The target is 6-carboxy-5,6,7,8-tetrahydropterin synthase from unclassified Planctomycetota, possibly a single domain of it: MYELTINTNFAAAHNLRHYKGSCERLHGHNYEVEIAIVSKSTDKLGMVMDFKKVKKILKETLAEFDHHYLNELKWFKKENPSAEKIAETLYKLLAVRFRKDVKLSYVKVWESADCASKYSAE

The starting design is an 80-residue minibinder: GERERLRQAQKNFEKMARWIRRIGELAEKMGYDEDDLHHVQVMKKDLERNRHKYTPAQYQELLKMIEELEEEIKRGIRAQ

Predicted structure:
Amino acid sequence: MYELTINTNFAAAHNLRHYKGSCERLHGHNYEVEIAIVSKSTDKLGMVMDFKKVKKILKETLAEFDHHYLNELKWFKKENPSAEKIAETLYKLLAVRFRKDVKLSYVKVWESADCASKYSAE
Amino acid sequence: GERERLRQAQKNFEKMARWIRRIGELAEKMGYDEDDLHHVQVMKKDLERNRHKYTPAQYQELLKMIEELEEEIKRGIRAQ
């Protein structure tokens, strides 16, 4: 099994509705994002998928979140844009963009240098 | 080409400028506090990390917008 990982980032603002405390107030984050794709095979060049293509797919998907107030986006009008829900939403948006012989394994989102949430579908 | 790069830079600039203004509006509505100063640092880090996406003039204008927001937030906190 081969695994490719790609890291990138985006910046956005959010608040967690109905949470008593500082998180209910508007917060901004420089989010770090890691995704992993897996395959049992490589192509004739020994690659699962060109990193440039994976990075393009990731960046295009993240453009929906980058430089936004996440709470006003369609995925977060009723769901709080917690790191967990951001990772889940990104997973669902990304998973349909890869060819059948490649699987998206997980999306991991860091809200800070030391706190991350990971979503994997099983 | 060069024309496509400039079109993309203008699109990037407009998106960032809209974000800065939108965040300023939301923060003011909620009442400025120390968390908004942290958010200014998030904006500055993002701008510097993505400097290559803007012309030098666009970069300077965005930085000016962020610094003006920072001063507005500081004044709002002091007035409380």
């Amino acid at each position: 099994m081969y695994e490719l990982t790609i890291n990138t980032n985006f910046a956005a603002a959010h608040n967690l509705r109905h949470y008593k405390g500082s998180c209910e107030r508007l917060h901004g984050h420089n989010y770090e994002v890691e995704i992993a794709i897996v395959s049992k095979s490589t192509d004739k060049l020994g690659m699962v998928m060109d990193f440039k293509k994976v990075k393009k797919i990731l960046k295009e998907t993240l453009a929906e979140f980058d430089h936004h107030y996440l709470n006003e986006l369609k995925w977060f009008k009723k769901e709080n844009p917690s790191a967990e829900k951001i990772a889940e939403t990104l997973y669902k948006l990304l998973a349909v963009r890869f060819r059948k012989d490649v699987k998206l394994s997980y999306v991991k989102v860091w809200e800070s240098a030391d706190c991350a949430s990971k979503y994997s579908a099983e | 080409g060069e024309r496509e790069r400039l079109r993309q830079a203008q699109k990037n600039f407009e998106k960032m400028a809209r974000w800065i203004r939108r965040i300023g509006e939301l923060a003011e509505k909620m009442g400025y506090d120390e968390d908004d100063l942290h958010h200014v640092q998030v904006m500055k880090k993002d701008l510097e990390r993505n400097r290559h996406k803007y012309t030098p003039a666009q970069y300077q204008e965005l930085l000016k917008m962020i610094e003006e927001l920072e001063e507005e937030i500081k004044r709002g906190i002091r007035a409380q």

The site on the target includes strands carrying Asn9, Ala11 to Ala13, His27 to Asn30 and Glu32. Beside them lie loops bearing Arg25, Leu26 and Asp66 to Tyr69, along with the helical residues Ala63 and Glu72. The binder meets this surface with its first two helices and the loop between them.

All structures and binding outcomes here come from computation, not experiment. Each variant is compared with the parent, the best design so far, and its mutations always refer to the binder.

Could you check whether W19M+D46Q gives the target a stronger partner than the parent? No, a far weaker one is predicted. In the parent, Trp19 in the first helix lies against the target's Ala11, Ala12, His67 and His68 and hydrogen-bonds to the His68 backbone. Asp46 in the second helix hydrogen-bonds to the target's His67. The variant cannot be placed reliably, so its contacts are unknown, and neither mutation can be singled out.

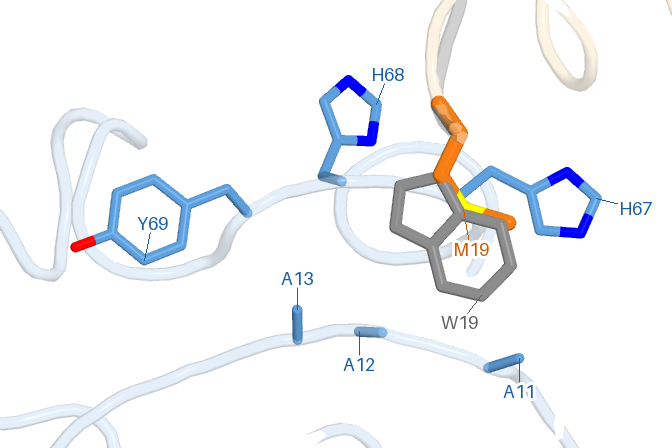
W19M is overlaid on the parent's pose near the target's Ala11, His67 and His68, with the old side chain gray, the new one orange and target residues blue. Throughout, dashed lines are the polar contacts of just the one model drawn; some don't hold up in repeat predictions, and the text doesn't count them.

True or false: D33S+D35S would cost the binder some of its binding? False; it is predicted to gain binding. Loop residue 33 gives up a salt bridge to the target's Arg25 but still touches it. In the second helix, Asp35 only grazes the target, whereas Ser35 hydrogen-bonds to the backbone of the target's Leu26. A small hydroxyl may suit this spot better than a carboxylate, although the pair does not isolate that effect. This variant becomes the parent.

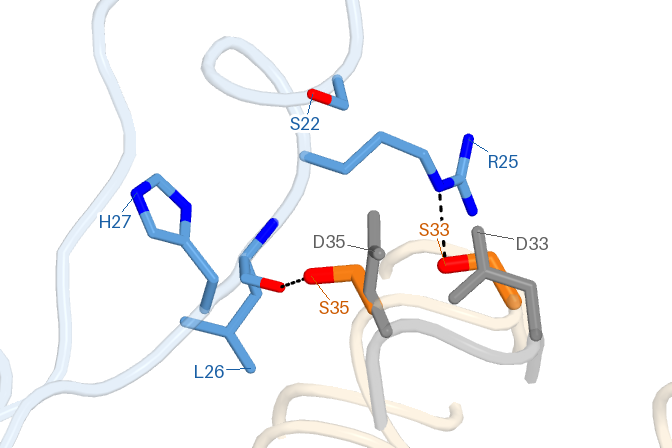
D33S+D35S is shown with the target's Ser22, Arg25, Leu26 and His27.

Would K15R+R49L bind better or worse than the parent? Worse, by prediction. In the first helix, Arg15 trades lysine's salt bridge to the target's Asp66 and contact with His67 for hydrogen bonds to the Ala63 and Asp66 backbone. In the second, Leu49 loses arginine's hold on the target's Asn9 and Glu32. The cost cannot be divided between them, and the parent stays.

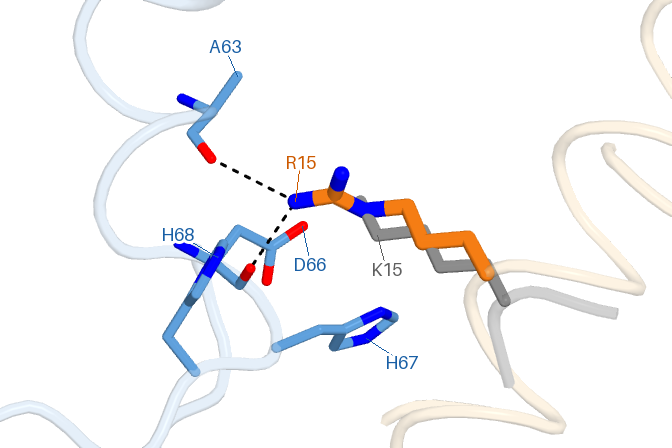
K15R is shown with the target's Ala63, Asp66, His67 and His68.

Does D36S improve or worsen binding? It worsens predicted binding. Asp36, in the second helix, only brushes the target's Leu26, and Ser36 makes no lasting contact. So small a change in contacts does not explain the loss.

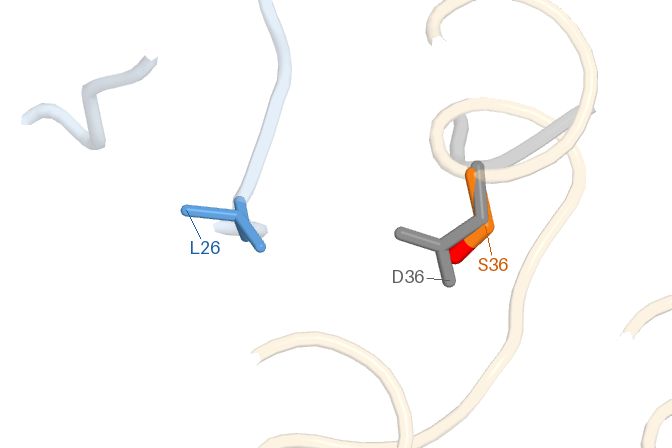
D36S is shown with the target's Leu26.

What is the binding consequence of H39V? Greatly enhanced binding is predicted. His39, in the second helix, rests against the target's His27 and Gly28, while Val39 meets Leu26 and His27. A compact, nonpolar side chain plausibly fits beside that leucine better than a polar ring does. Elsewhere, the binder's Lys15 returns from its Asp66 salt bridge to the target's Ala63 and Asp66 backbone, and Trp19 shifts from Ala13 back to Ala11. H39V joins both serines in the new parent.

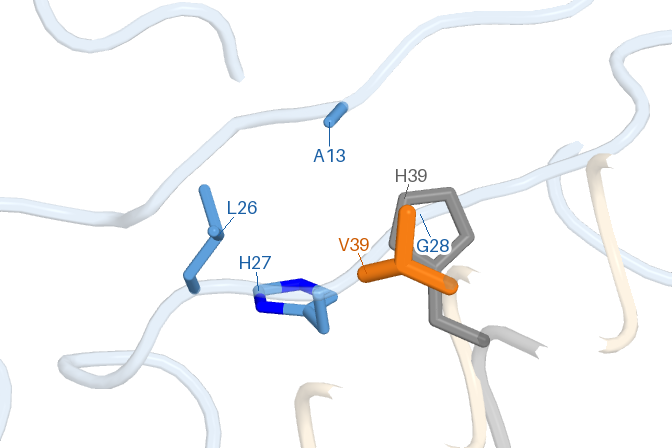
H39V is shown with the target's Ala13, Leu26, His27 and Gly28.

Does V39I give the target a stronger partner? No, an equivalent one in the model. Isoleucine keeps valine's contacts with the target's Leu26 and His27, though the binder's Ile23 loses touch with that leucine. Either branched, nonpolar side chain seems to serve, and Val39 stays.

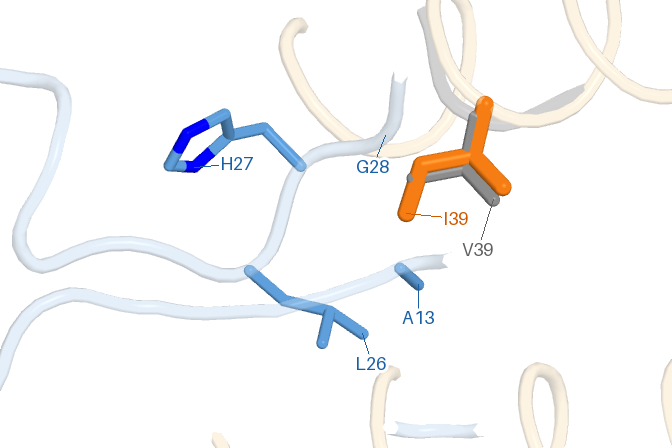
V39I is shown with the target's Ala13, Leu26, His27 and Gly28.

True or false: S35G+D46L would cost some binding? True, a large loss is predicted. Glycine has no hydroxyl to bond to the target's Leu26 backbone. Leu46 still touches the target's Ala11 and His67 but cannot hydrogen-bond to the histidine. Removing a negative charge near the target's Asp66 evidently does not make up for these changes, and either mutation could contribute.

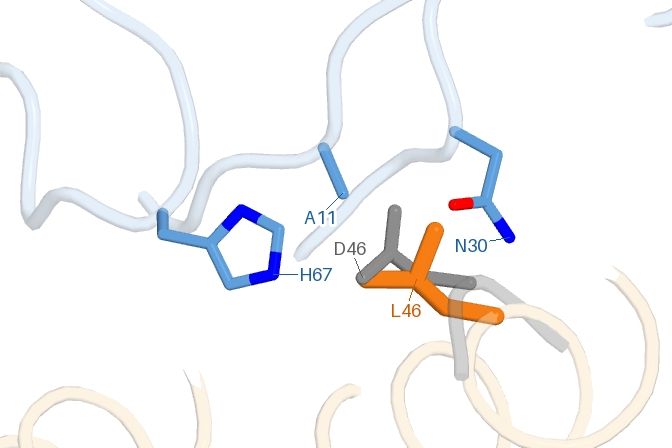
D46L is shown with the target's Ala11, Asn30 and His67.

Would V42I+D46L bind better or worse than the parent? Far worse, according to the model. Val42, in the second helix, lies along the target's Gly28, His29 and Asn30, and its backbone hydrogen-bonds to Asn30. Ile42 retains only the His29 contact, while Leu46 again lacks the bond to His67. Extra bulk may disturb the fit against the strand, but this pair cannot establish that.

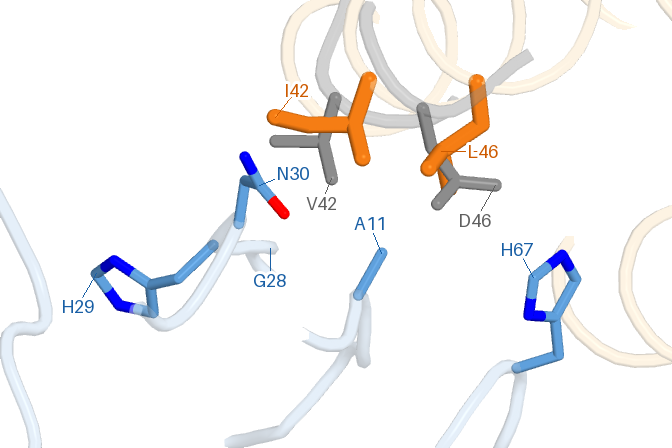
V42I+D46L is shown with the target's Ala11, Gly28, His29, Asn30 and His67.

Does V42H improve or worsen binding? It sharply worsens predicted binding. Histidine adds a hydrogen bond to the target's Gly28 backbone and keeps the backbone bond to Asn30, but no longer nestles against that residue. The binder's Met16 also loses the target's His67. The larger ring may shift the binder's seating, at a cost the new bond does not repay.

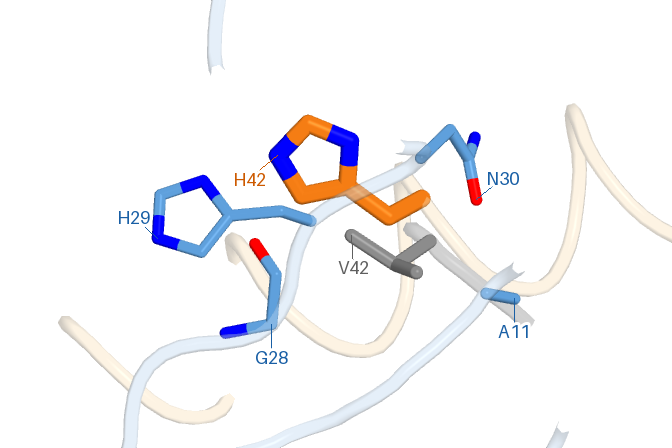
V42H is shown with the target's Ala11, Gly28, His29 and Asn30.

What does D46A+R49K do to binding? Reduced binding is expected. Ala46 scarcely reaches the target and loses the hydrogen bond to His67. Lys49 preserves the salt bridge to the target's Glu32 but drops the Asn9 contact. Suspicion falls on position 46, given the earlier variants there, though it is not isolated here.

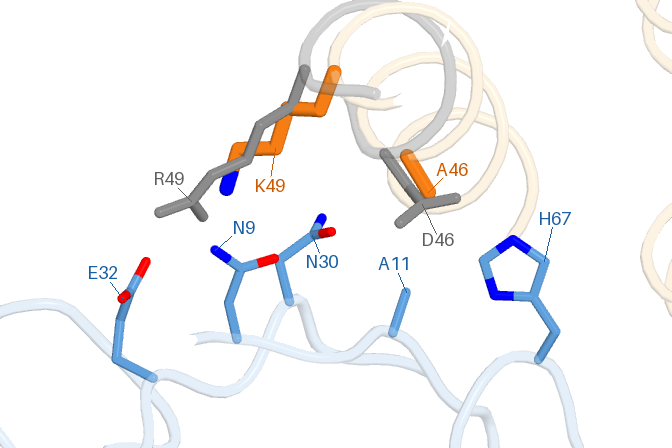
D46A+R49K is shown with the target's Asn9, Ala11, Asn30, Glu32 and His67.

Could S35K give the target a stronger partner? No, a weaker one is predicted. Lysine leans against the target's Arg25 in place of serine's hydrogen bond to the Leu26 backbone. The binder's Met30 and Asp36 gain interactions with Arg25, yet these do not compensate. The result suggests that a short hydrogen-bonding side chain suits position 35.

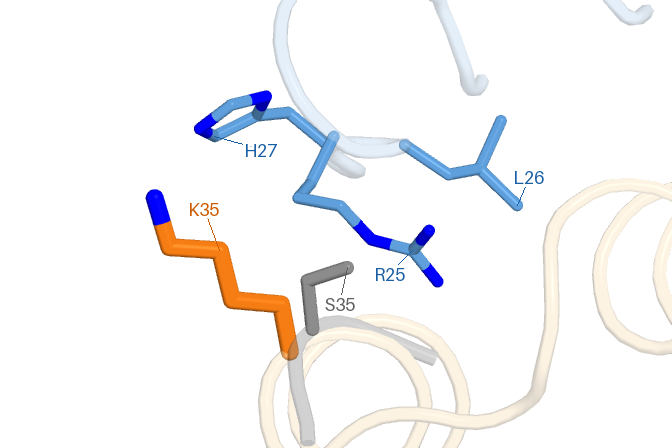
S35K is shown with the target's Arg25, Leu26 and His27.

True or false: W19S+M30E would cost some binding? True, much of the modelled binding is lost. Ser19 touches the target's His67 and bonds to its backbone, but cannot span Ala11, Ala12 and His68 as tryptophan does. At the end of the first helix, Glu30 swaps methionine's nonpolar contact with the target's Leu26 for a bond to its backbone and a salt bridge to Arg25. The new polar bonds appear a poor trade for nonpolar coverage, though the mutations are not separated.

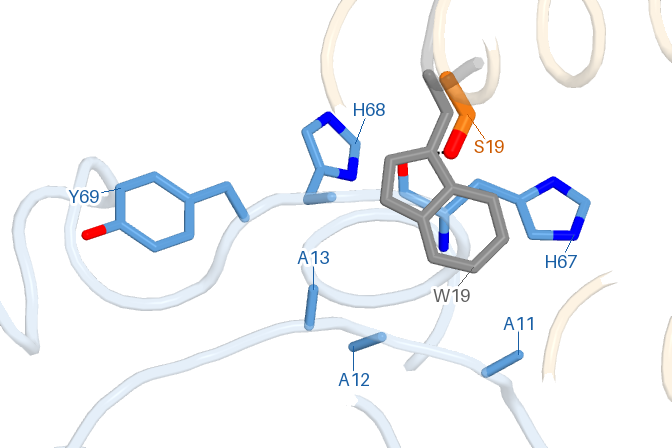
W19S is shown with the target's Ala11 to Ala13 and His67 to Tyr69.

Would D46Y bind better or worse than the parent? Far worse, by prediction. Tyrosine keeps the contacts with the target's Ala11 and His67 but loses the hydrogen bond to His67, and the binder's Val42 eases away from Asn30. This single mutation shows that position 46 matters in the model. Aspartate's short reach and hydrogen bond together seem to outweigh any repulsion from the target's Asp66.

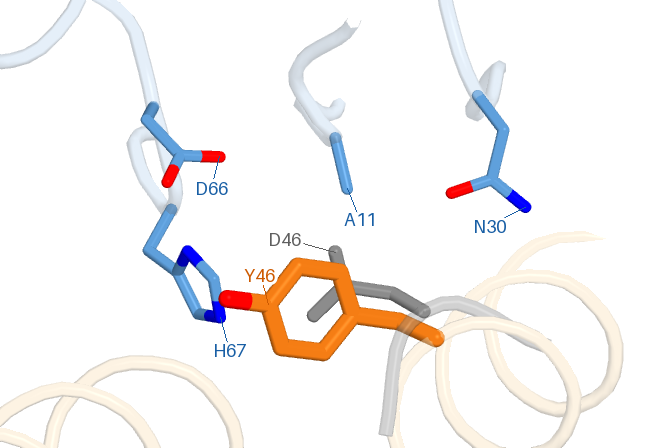
D46Y is shown with the target's Ala11, Asn30, Asp66 and His67.

Does M16E+V39I improve or worsen binding? It greatly worsens computed binding. Ile39 keeps the same target neighbors as valine, while Glu16, in the first helix, replaces methionine's nonpolar contact with the target's His67 with a hydrogen bond. Because V39I alone is neutral, M16E is the likely cause. A charged group may be unwelcome against this face of the histidine.

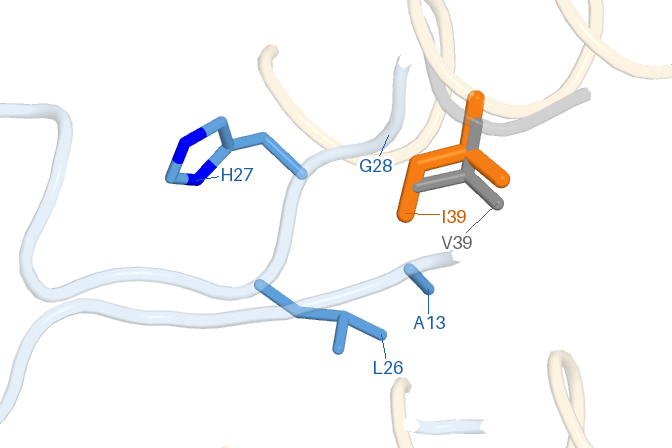
V39I is shown with the target's Ala13, Leu26, His27 and Gly28.

What is the binding consequence of V39R+D46E? Greatly reduced binding is predicted. Arg39 keeps contact with the target's Leu26 and His27 and adds a bond to the Leu26 backbone. Glu46 still hydrogen-bonds to the target's His67 but loses aspartate's close fit against it and Ala11. Both side chains are longer and may sit poorly here, so either could be responsible.

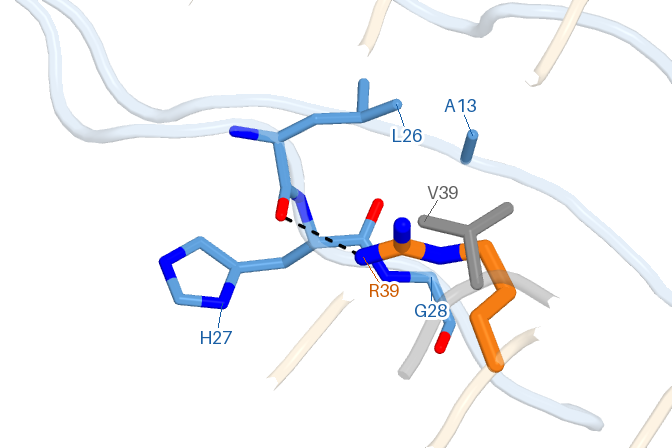
V39R is shown with the target's Ala13, Leu26, His27 and Gly28.

Does K45Y+R49W give the target a stronger partner? No, the model finds an equivalent one. Tyr45, in the second helix, rests on the target's Asn30 as lysine does. Trp49 only skims the target's Asn9 and forfeits the salt bridge to Glu32, which suggests that the bridge is dispensable. The parent is kept.

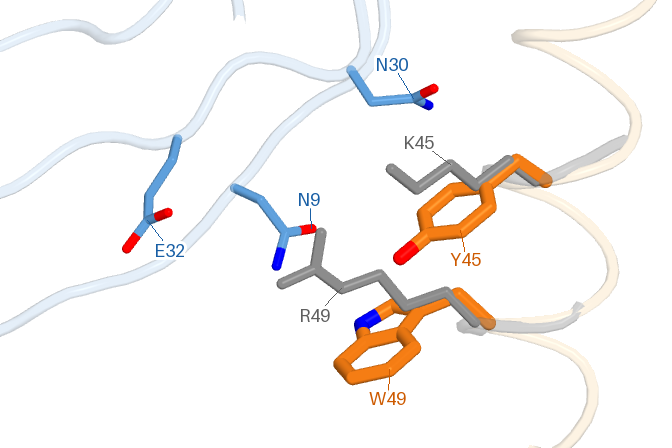
K45Y+R49W is shown with the target's Asn9, Asn30 and Glu32.

True or false: S33D would cost some binding? False; predicted binding is retained. Restoring aspartate turns a hydrogen bond with the target's Arg25 into a salt bridge, to no clear benefit, so Ser33 stays. This points to D35S as the source of the earlier gain from D33S+D35S, although the parent has since changed.

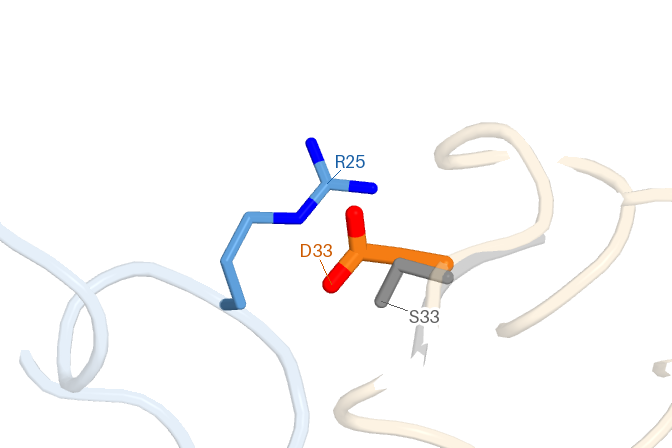
S33D is shown with the target's Arg25.

Would D36H+R49A bind better or worse than the parent? Neither; it is predicted to be about the same. His36 makes fuller contact with the target's Leu26, while Ala49 loses both Asn9 and Glu32. The effects could cancel, but Arg49 again looks replaceable, which hints that K15R drives the earlier loss with K15R+R49L. Neither mutation is kept.

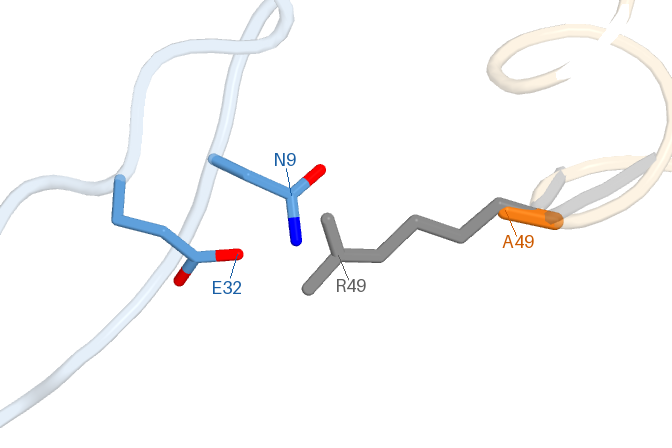
R49A is shown with the target's Asn9 and Glu32.

Does N50Y improve or worsen binding? Neither; it looks neutral in the model. Asn50, in the second helix, has no persistent target contact, whereas tyrosine touches and hydrogen-bonds to the target's Asn9. A bond at the edge of the site may simply replace one with water, and the parent stands.

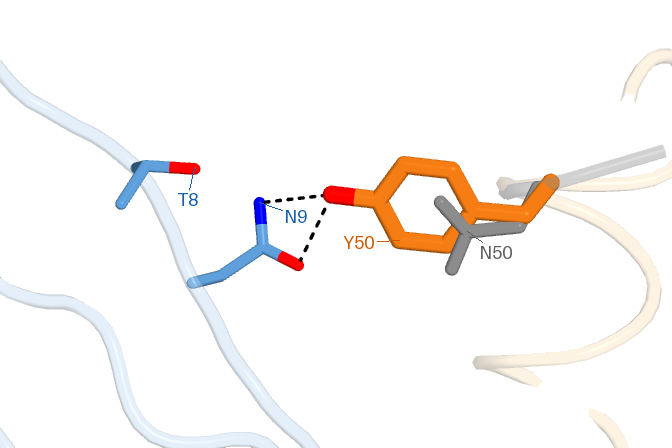
N50Y is shown with the target's Thr8 and Asn9.

The best design overall carries D33S+D35S+H39V and is predicted to bind far better than the start, with a confidently modelled interface: GERERLRQAQKNFEKMARWIRRIGELAEKMGYSESDLHVVQVMKKDLERNRHKYTPAQYQELLKMIEELEEEIKRGIRAQ

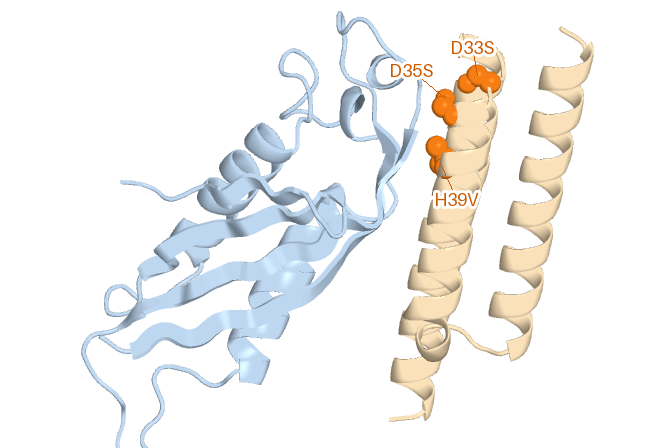
The final complex shows the target in pale blue and the binder in pale orange, with side chains that differ from the start as orange spheres.

For this target, the predictions favor close-fitting side chains along the binder's second helix. Position 35 prefers serine, bonded to the target's Leu26 backbone, and position 39 prefers valine or isoleucine against Leu26 and His27. Valine suits position 42, along the target's Gly28 to Asn30, and aspartate suits position 46, bonded to His67 despite the nearby Asp66.

In the binder's first helix, the predictions favor keeping the broad ring of Trp19, nonpolar Met16 and probably Lys15, all around the target's His67, though these are tested only in paired mutations. Binder positions 33, 45, 49 and 50 appear more tolerant.

The predictions argue against a bulky ring at binder position 42, replacing Asp46, lysine at 35, serine at 36 and probably glutamate at 16. An added hydrogen bond or salt bridge is not enough by itself to improve modelled binding, especially when it comes at the expense of a snug fit.